# Shaping a two-helix minibinder for a complex I subunit

The target is a yeast NADH dehydrogenase [ubiquinone] 1 beta subcomplex subunit 7, an accessory subunit of mitochondrial complex I. Its binding site is a helical surface rich in aromatic residues and leucines, bordered by loops.

Target sequence: MAAEKYEFPPLPSQEELDTHDVPFVHRDNCAAPLIEYYKCLNKGTSFCSATKEEFFKCQYFALKERLANHQKQ

The starting design, a 73-residue minibinder: LSRREREDLRDKRILRKVTEGPATLKRIASGILASNLSPEEKERLLQMVFKAWQKLFDIEEAARVRAARRRAA

Predicted complex (target, then binder):
Amino acid sequence: MAAEKYEFPPLPSQEELDTHDVPFVHRDNCAAPLIEYYKCLNKGTSFCSATKEEFFKCQYFALKERLANHQKQ
Amino acid sequence: LSRREREDLRDKRILRKVTEGPATLKRIASGILASNLSPEEKERLLQMVFKAWQKLFDIEEAARVRAARRRAA
Repeated sequence: MAAEKYEFPPLPSQEELDTHDVPFVHRDNCAAPLIEYYKCLNKGTSFCSATKEEFFKCQYFALKERLANHQKQ
Repeated sequence: LSRREREDLRDKRILRKVTEGPATLKRIASGILASNLSPEEKERLLQMVFKAWQKLFDIEEAARVRAARRRAA
């Protein structure tokens, strides 16, 4: 049975977080998409909407998961 | 102070304030979850919090990009 589920990407290593200057407030389950967005920005293009959208999608599902878990308690 | 230095100080101030914003929004979200509101009302209010967070992220990124471009120039 297929479910509409979102799988969070693997957490980056501490070295990857430090190398890309990930702000502490963004060191969460969505840090990997944020790093991809920063890599896109470092290429000097302003057309990084795809990676930005993946980051917001990750954050949206993190919010939805918190709501679902809280409602089961 | 030169114009460049004033712009750096302004962006540093912005970044300090917007990195505090996500913690405040998380506290508001936790209050919404703990409330007696219906699940539908909780979801609607949490969507508004998510939109506010996206706006703070955009402000943060604009300040980061400006500061990075000044360092490269």

All structures and effects on binding described here are computed, so treat them as plausible estimates rather than measurements.

The binder's second helix supplies most of the starting interface, with F50 against target Q59, Y60 and L63, and F57 among target Y37, F55 and F56. On its first helix, L33 meets target L67 and H70. Each design makes one substitution in the running best and is compared with it.

## Along the binder's second helix

E61R makes essentially no difference to the calculation. The glutamate rests against target Y37 and hydrogen-bonds to Y38, while the arginine keeps that bond and leans on Y38 instead. Either charge seems acceptable in a long polar side chain here. The starting design remains the running best.

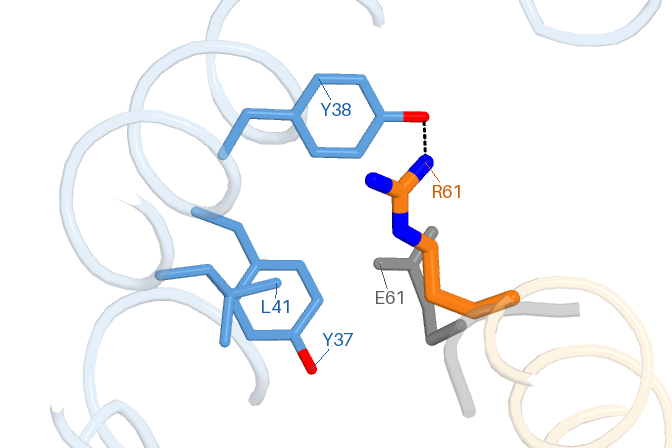
Binder E61R beside target Y37, Y38 and L41, with the old side chain in gray, the new one in orange and target residues in blue. The close-ups each come from a single predicted structure, whose polar contacts are dashed; the text follows the consensus of the predictions, so the two can differ.

Q47V also comes out level and is set aside. Glutamine only grazes target Y60, and valine only grazes target L63, so there is probably little to gain or lose.

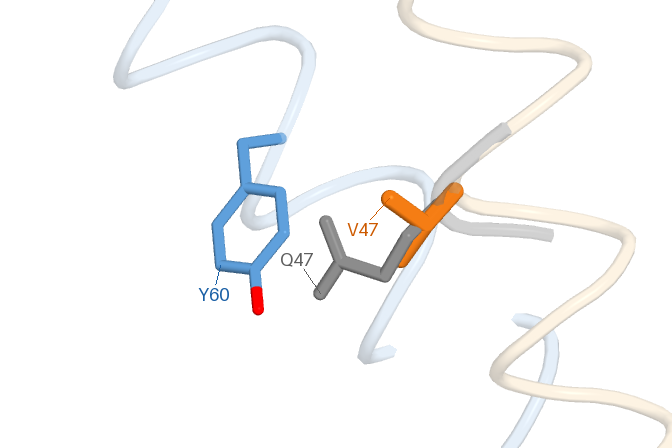
Binder Q47V near target Y60.

P39V is favored by the calculation and becomes the running best. Both residues touch target Q71, but contacts shift elsewhere: binder P22 reaches target H26, and binder K26 meets target V25 and forms a salt bridge with D28, while the second helix gives up some packing. Replacing a rigid proline may let the helices settle differently.

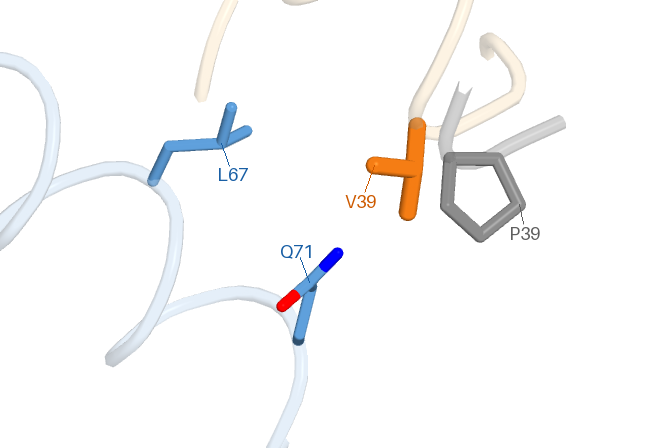
Binder P39V with target L67 and Q71.

F57A gives a design that the calculation favors, and it is carried forward too. The phenylalanine contacts target H26, L34, Y37, F55 and F56, whereas alanine keeps only F56. Lost contacts do not explain a gain, but perhaps the bulky ring props the helix away from a better overall fit.

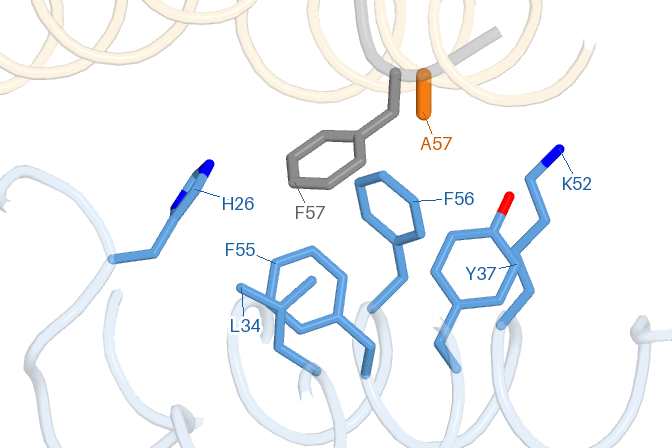
Binder F57A among target H26, L34, Y37, K52, F55 and F56.

A68N is strongly disfavored. Alanine sits against target N42, while asparagine hydrogen-bonds to the backbone of target L41. Meanwhile binder R64 loses its hydrogen bond to target Y38 and its packing against L41, and binder R69 loses its bond to target G44. The new hydrogen bond appears to cost the neighbors too much, and alanine stays.

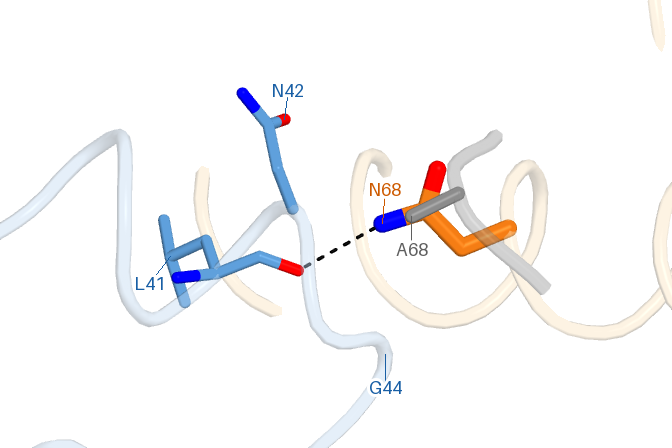
Binder A68N beside target L41, N42 and G44.

F50Y is disfavored by the calculation and dropped. Tyrosine keeps the ring's contacts with target F56, Q59 and Y60 and adds a hydrogen bond to the F56 backbone, but binder W53 loses target F55. Accommodating a hydroxyl may disturb this aromatic cluster.

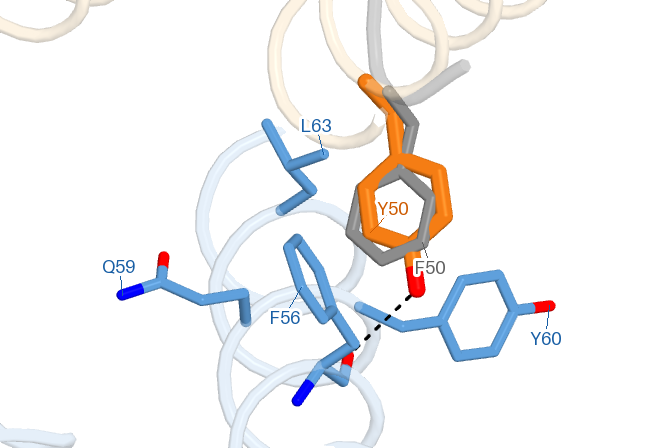
Binder F50Y with target F56, Q59, Y60 and L63.

With V65T, the design is heavily disfavored by the calculation, so valine remains. It nestles against target L41, G44 and T45, where threonine finds no lasting contact. Hydrogen bonds from binder E61 and R64 to target Y37 and Y38 also disappear. Since valine and threonine have nearly the same shape, polarity is the likely problem.

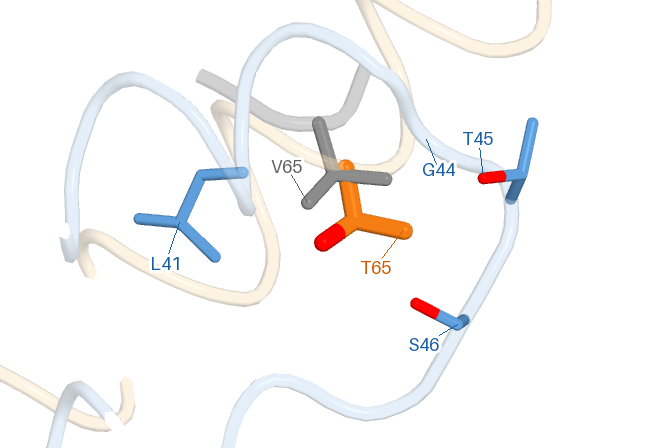
Binder V65T near target L41, G44, T45 and S46.

## Basic side chains facing the target

K26T is disfavored and is not kept. On the first helix, lysine lies along target V25, hydrogen-bonds to its backbone and pairs with target D28. Threonine hardly reaches V25, and binder W53 comes away from target F55, F56 and Q59. The target's V25 loop seems to call for length, positive charge or both.

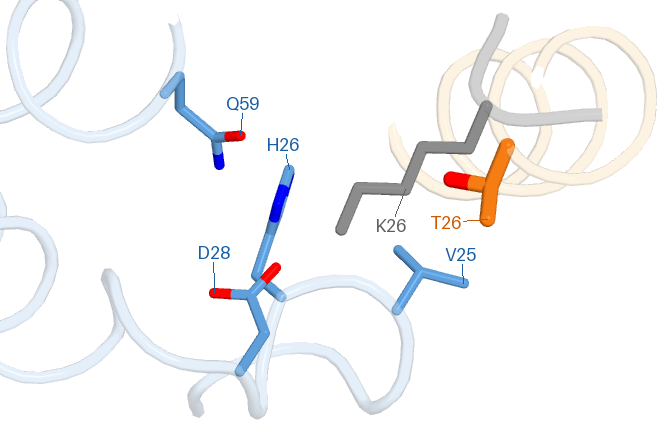
Binder K26T with target V25, H26, D28 and Q59.

R64V is disfavored by a wide margin, leaving the running best unchanged. On the second helix, arginine lies against target Y38 and L41 and hydrogen-bonds to Y38. Valine retains only L41, and binder E60 loses its own bond to Y38. A short nonpolar side chain apparently cannot replace arginine's reach and polar tip.

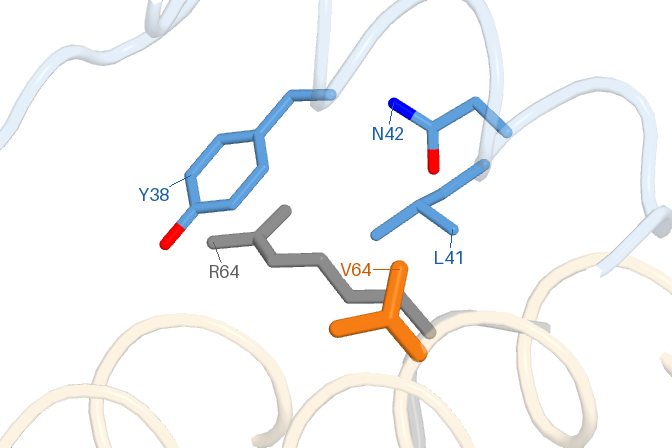
Binder R64V beside target Y38, L41 and N42.

## The outer edges of the interface

L33I is favored by the calculation, making this design the running best. Like leucine, this first-helix isoleucine contacts target R66, L67 and H70, with a backbone hydrogen bond to H70. Nearby, binder K42 gains a hydrogen bond to target Q71, while binder E43 leaves target L67. The different branching may subtly improve how this end sits.

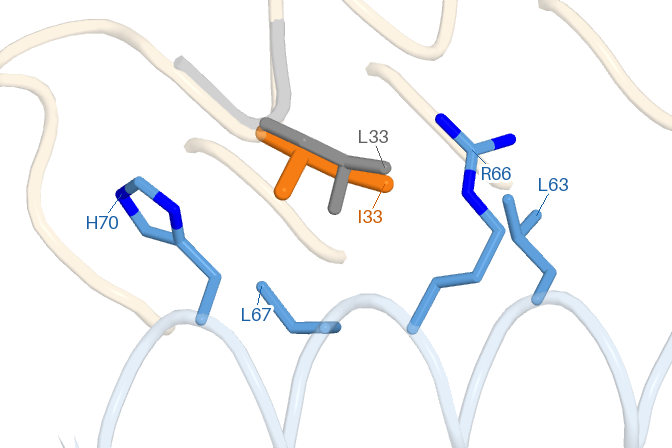
Binder L33I among target L63, R66, L67 and H70.

A68H, at the opposite end, is disfavored and left behind. Histidine trades alanine's packing against target N42 for a bond to its backbone and contact with G44. Binder V65 loses target G44 and T45, and binder R64 loses its bond to target Y38. As with asparagine, a larger polar residue seems to displace its neighbors.

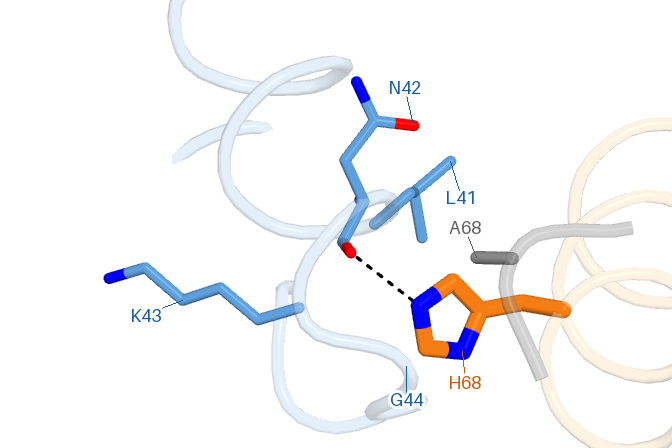
Binder A68H near target L41, N42, K43 and G44.

A34R is neither favored nor disfavored, so alanine stays. Arginine turns a glancing contact between the first helix and target H70 into a fuller one, but this evidently adds little.

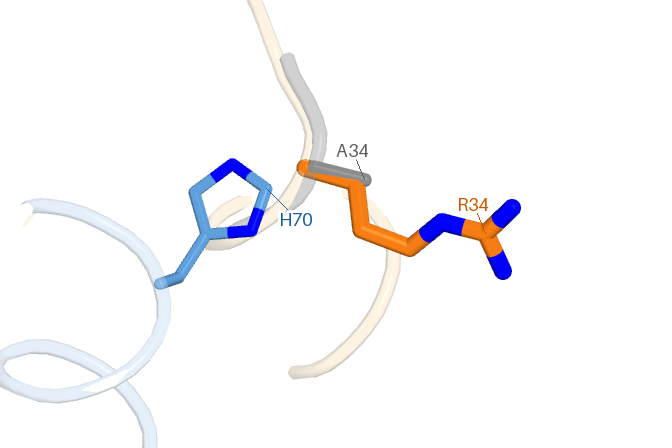
Binder A34R beside target H70.

R69K leaves the calculation indifferent, and arginine is retained. Lysine still touches target G44 but lacks the hydrogen bond to its backbone, while binder F50 gains contact with target L63. That bond, near the binder's tail, may be dispensable or offset by the new packing.

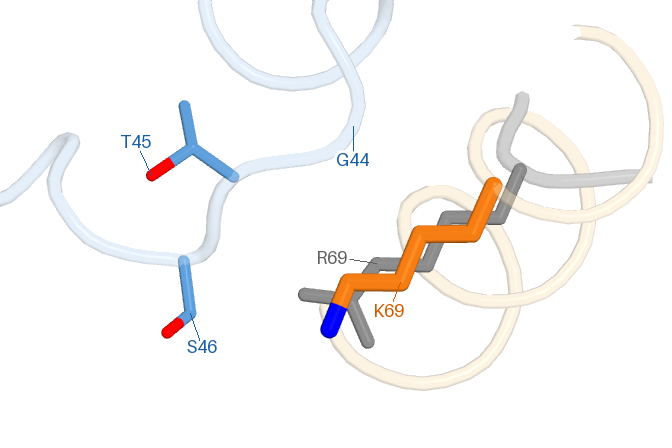
Binder R69K with target G44, T45 and S46.

I33Y is strongly disfavored and discarded. Tyrosine still meets target R66, L67 and H70, but the backbone hydrogen bond to H70 is gone, as is the bond from binder K42 to target Q71. The ring is probably too bulky for a spot that accommodates leucine and isoleucine.

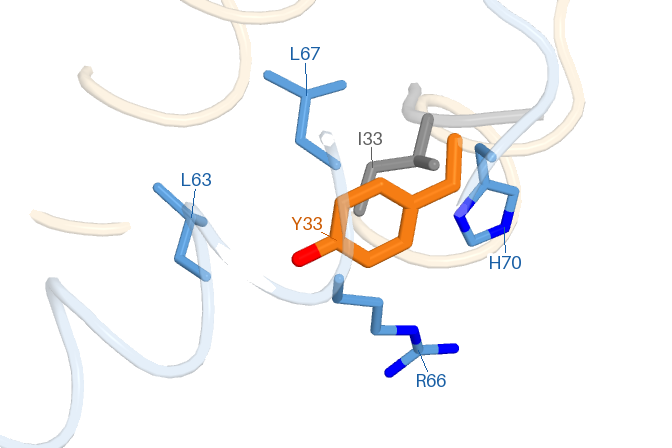
Binder I33Y among target L63, R66, L67 and H70.

## The target's V25 loop and long helix

P22V is favored by the calculation and joins the running best. Valine touches target V25 and H26 just as proline does. Binder E60 gains packing against target Y38, while binder A23 and K26 lose theirs against target V25. These shifts offer no clear explanation, though valine does restore a backbone NH group to the first helix, which may help it settle.

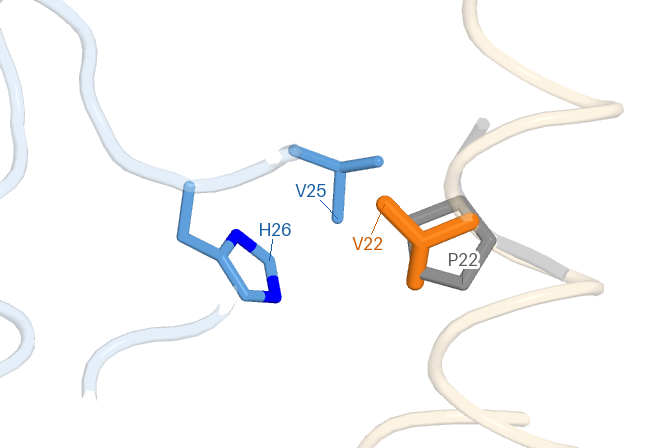
Binder P22V beside target V25 and H26.

D58Q leaves the prediction about where it was and is not adopted. On the second helix, aspartate forms a salt bridge with target K52, which glutamine only brushes. The pairing may be worth little, as is common when water competes for charged groups.

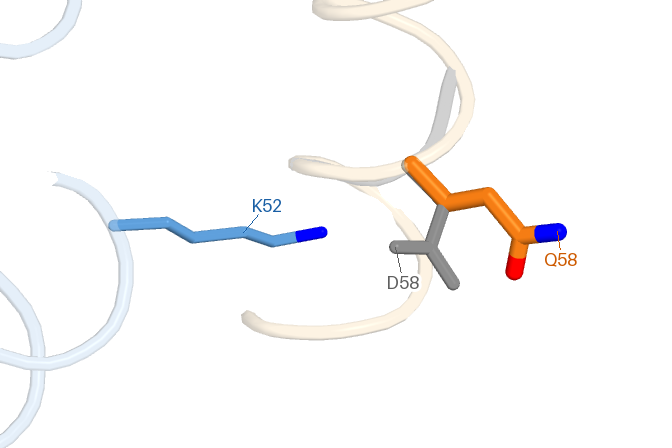
Binder D58Q near target K52.

With L46M, the calculation shows no real preference, and leucine stays. This second-helix leucine skims target L67 and methionine skims target L63, suggesting that neither contributes much to the interface.

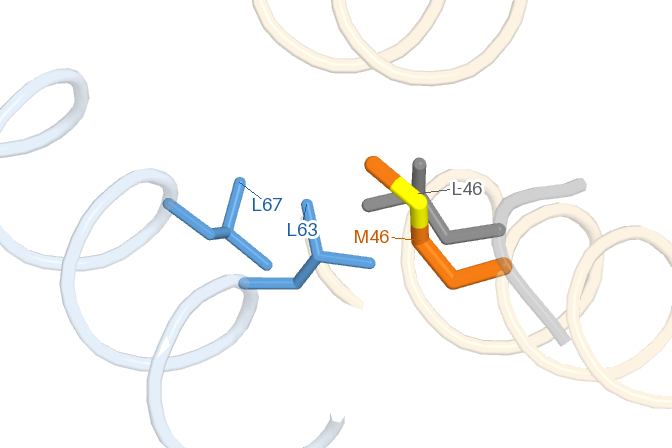
Binder L46M with target L63 and L67.

## The interface as a whole

The best design overall is P22V/L33I/P39V/F57A. The calculation strongly favors it over the start, and its interface is predicted with confidence.

Its sequence: LSRREREDLRDKRILRKVTEGVATLKRIASGIIASNLSVEEKERLLQMVFKAWQKLADIEEAARVRAARRRAA

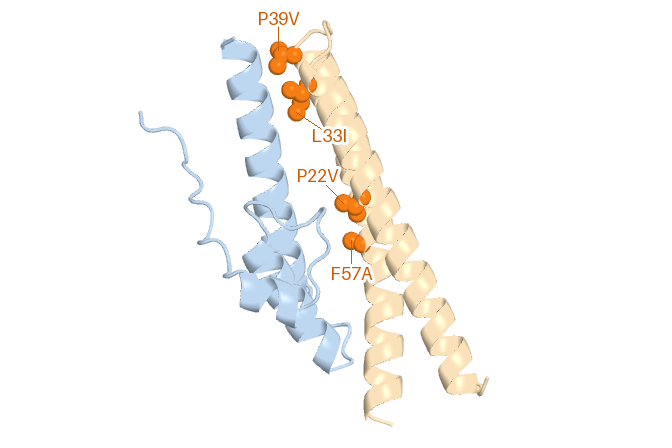
The whole final complex, with the target in pale blue, the binder in pale orange and side chains that differ from the start as orange spheres.

The predictions favor an aromatic center, with binder F50 and W53 covering the patch around target F56 and Q59. Position 50 does better without a hydroxyl, and nearby position 57 does better with alanine than phenylalanine. Around this center, they favor branched nonpolar side chains on the binder: V22 at target V25 and H26, I33 at target L67 and H70, V39 at target Q71, and V65 at target L41 and the adjoining loop.

The polar positions with the clearest predicted value are long and basic: binder K26 reaching target V25 and D28, and binder R64 reaching target Y38. Binder positions 34, 46, 47, 58, 61 and 69 each tolerate the one alternative tried.

For better predicted binding, prefer valine to proline at binder positions 22 and 39, and avoid tyrosine at 33, short side chains at 26 and 64, polarity at 65, and larger polar replacements for alanine at 68. On this surface, the predictions do not reward a new hydrogen bond that comes at the expense of the surrounding fit.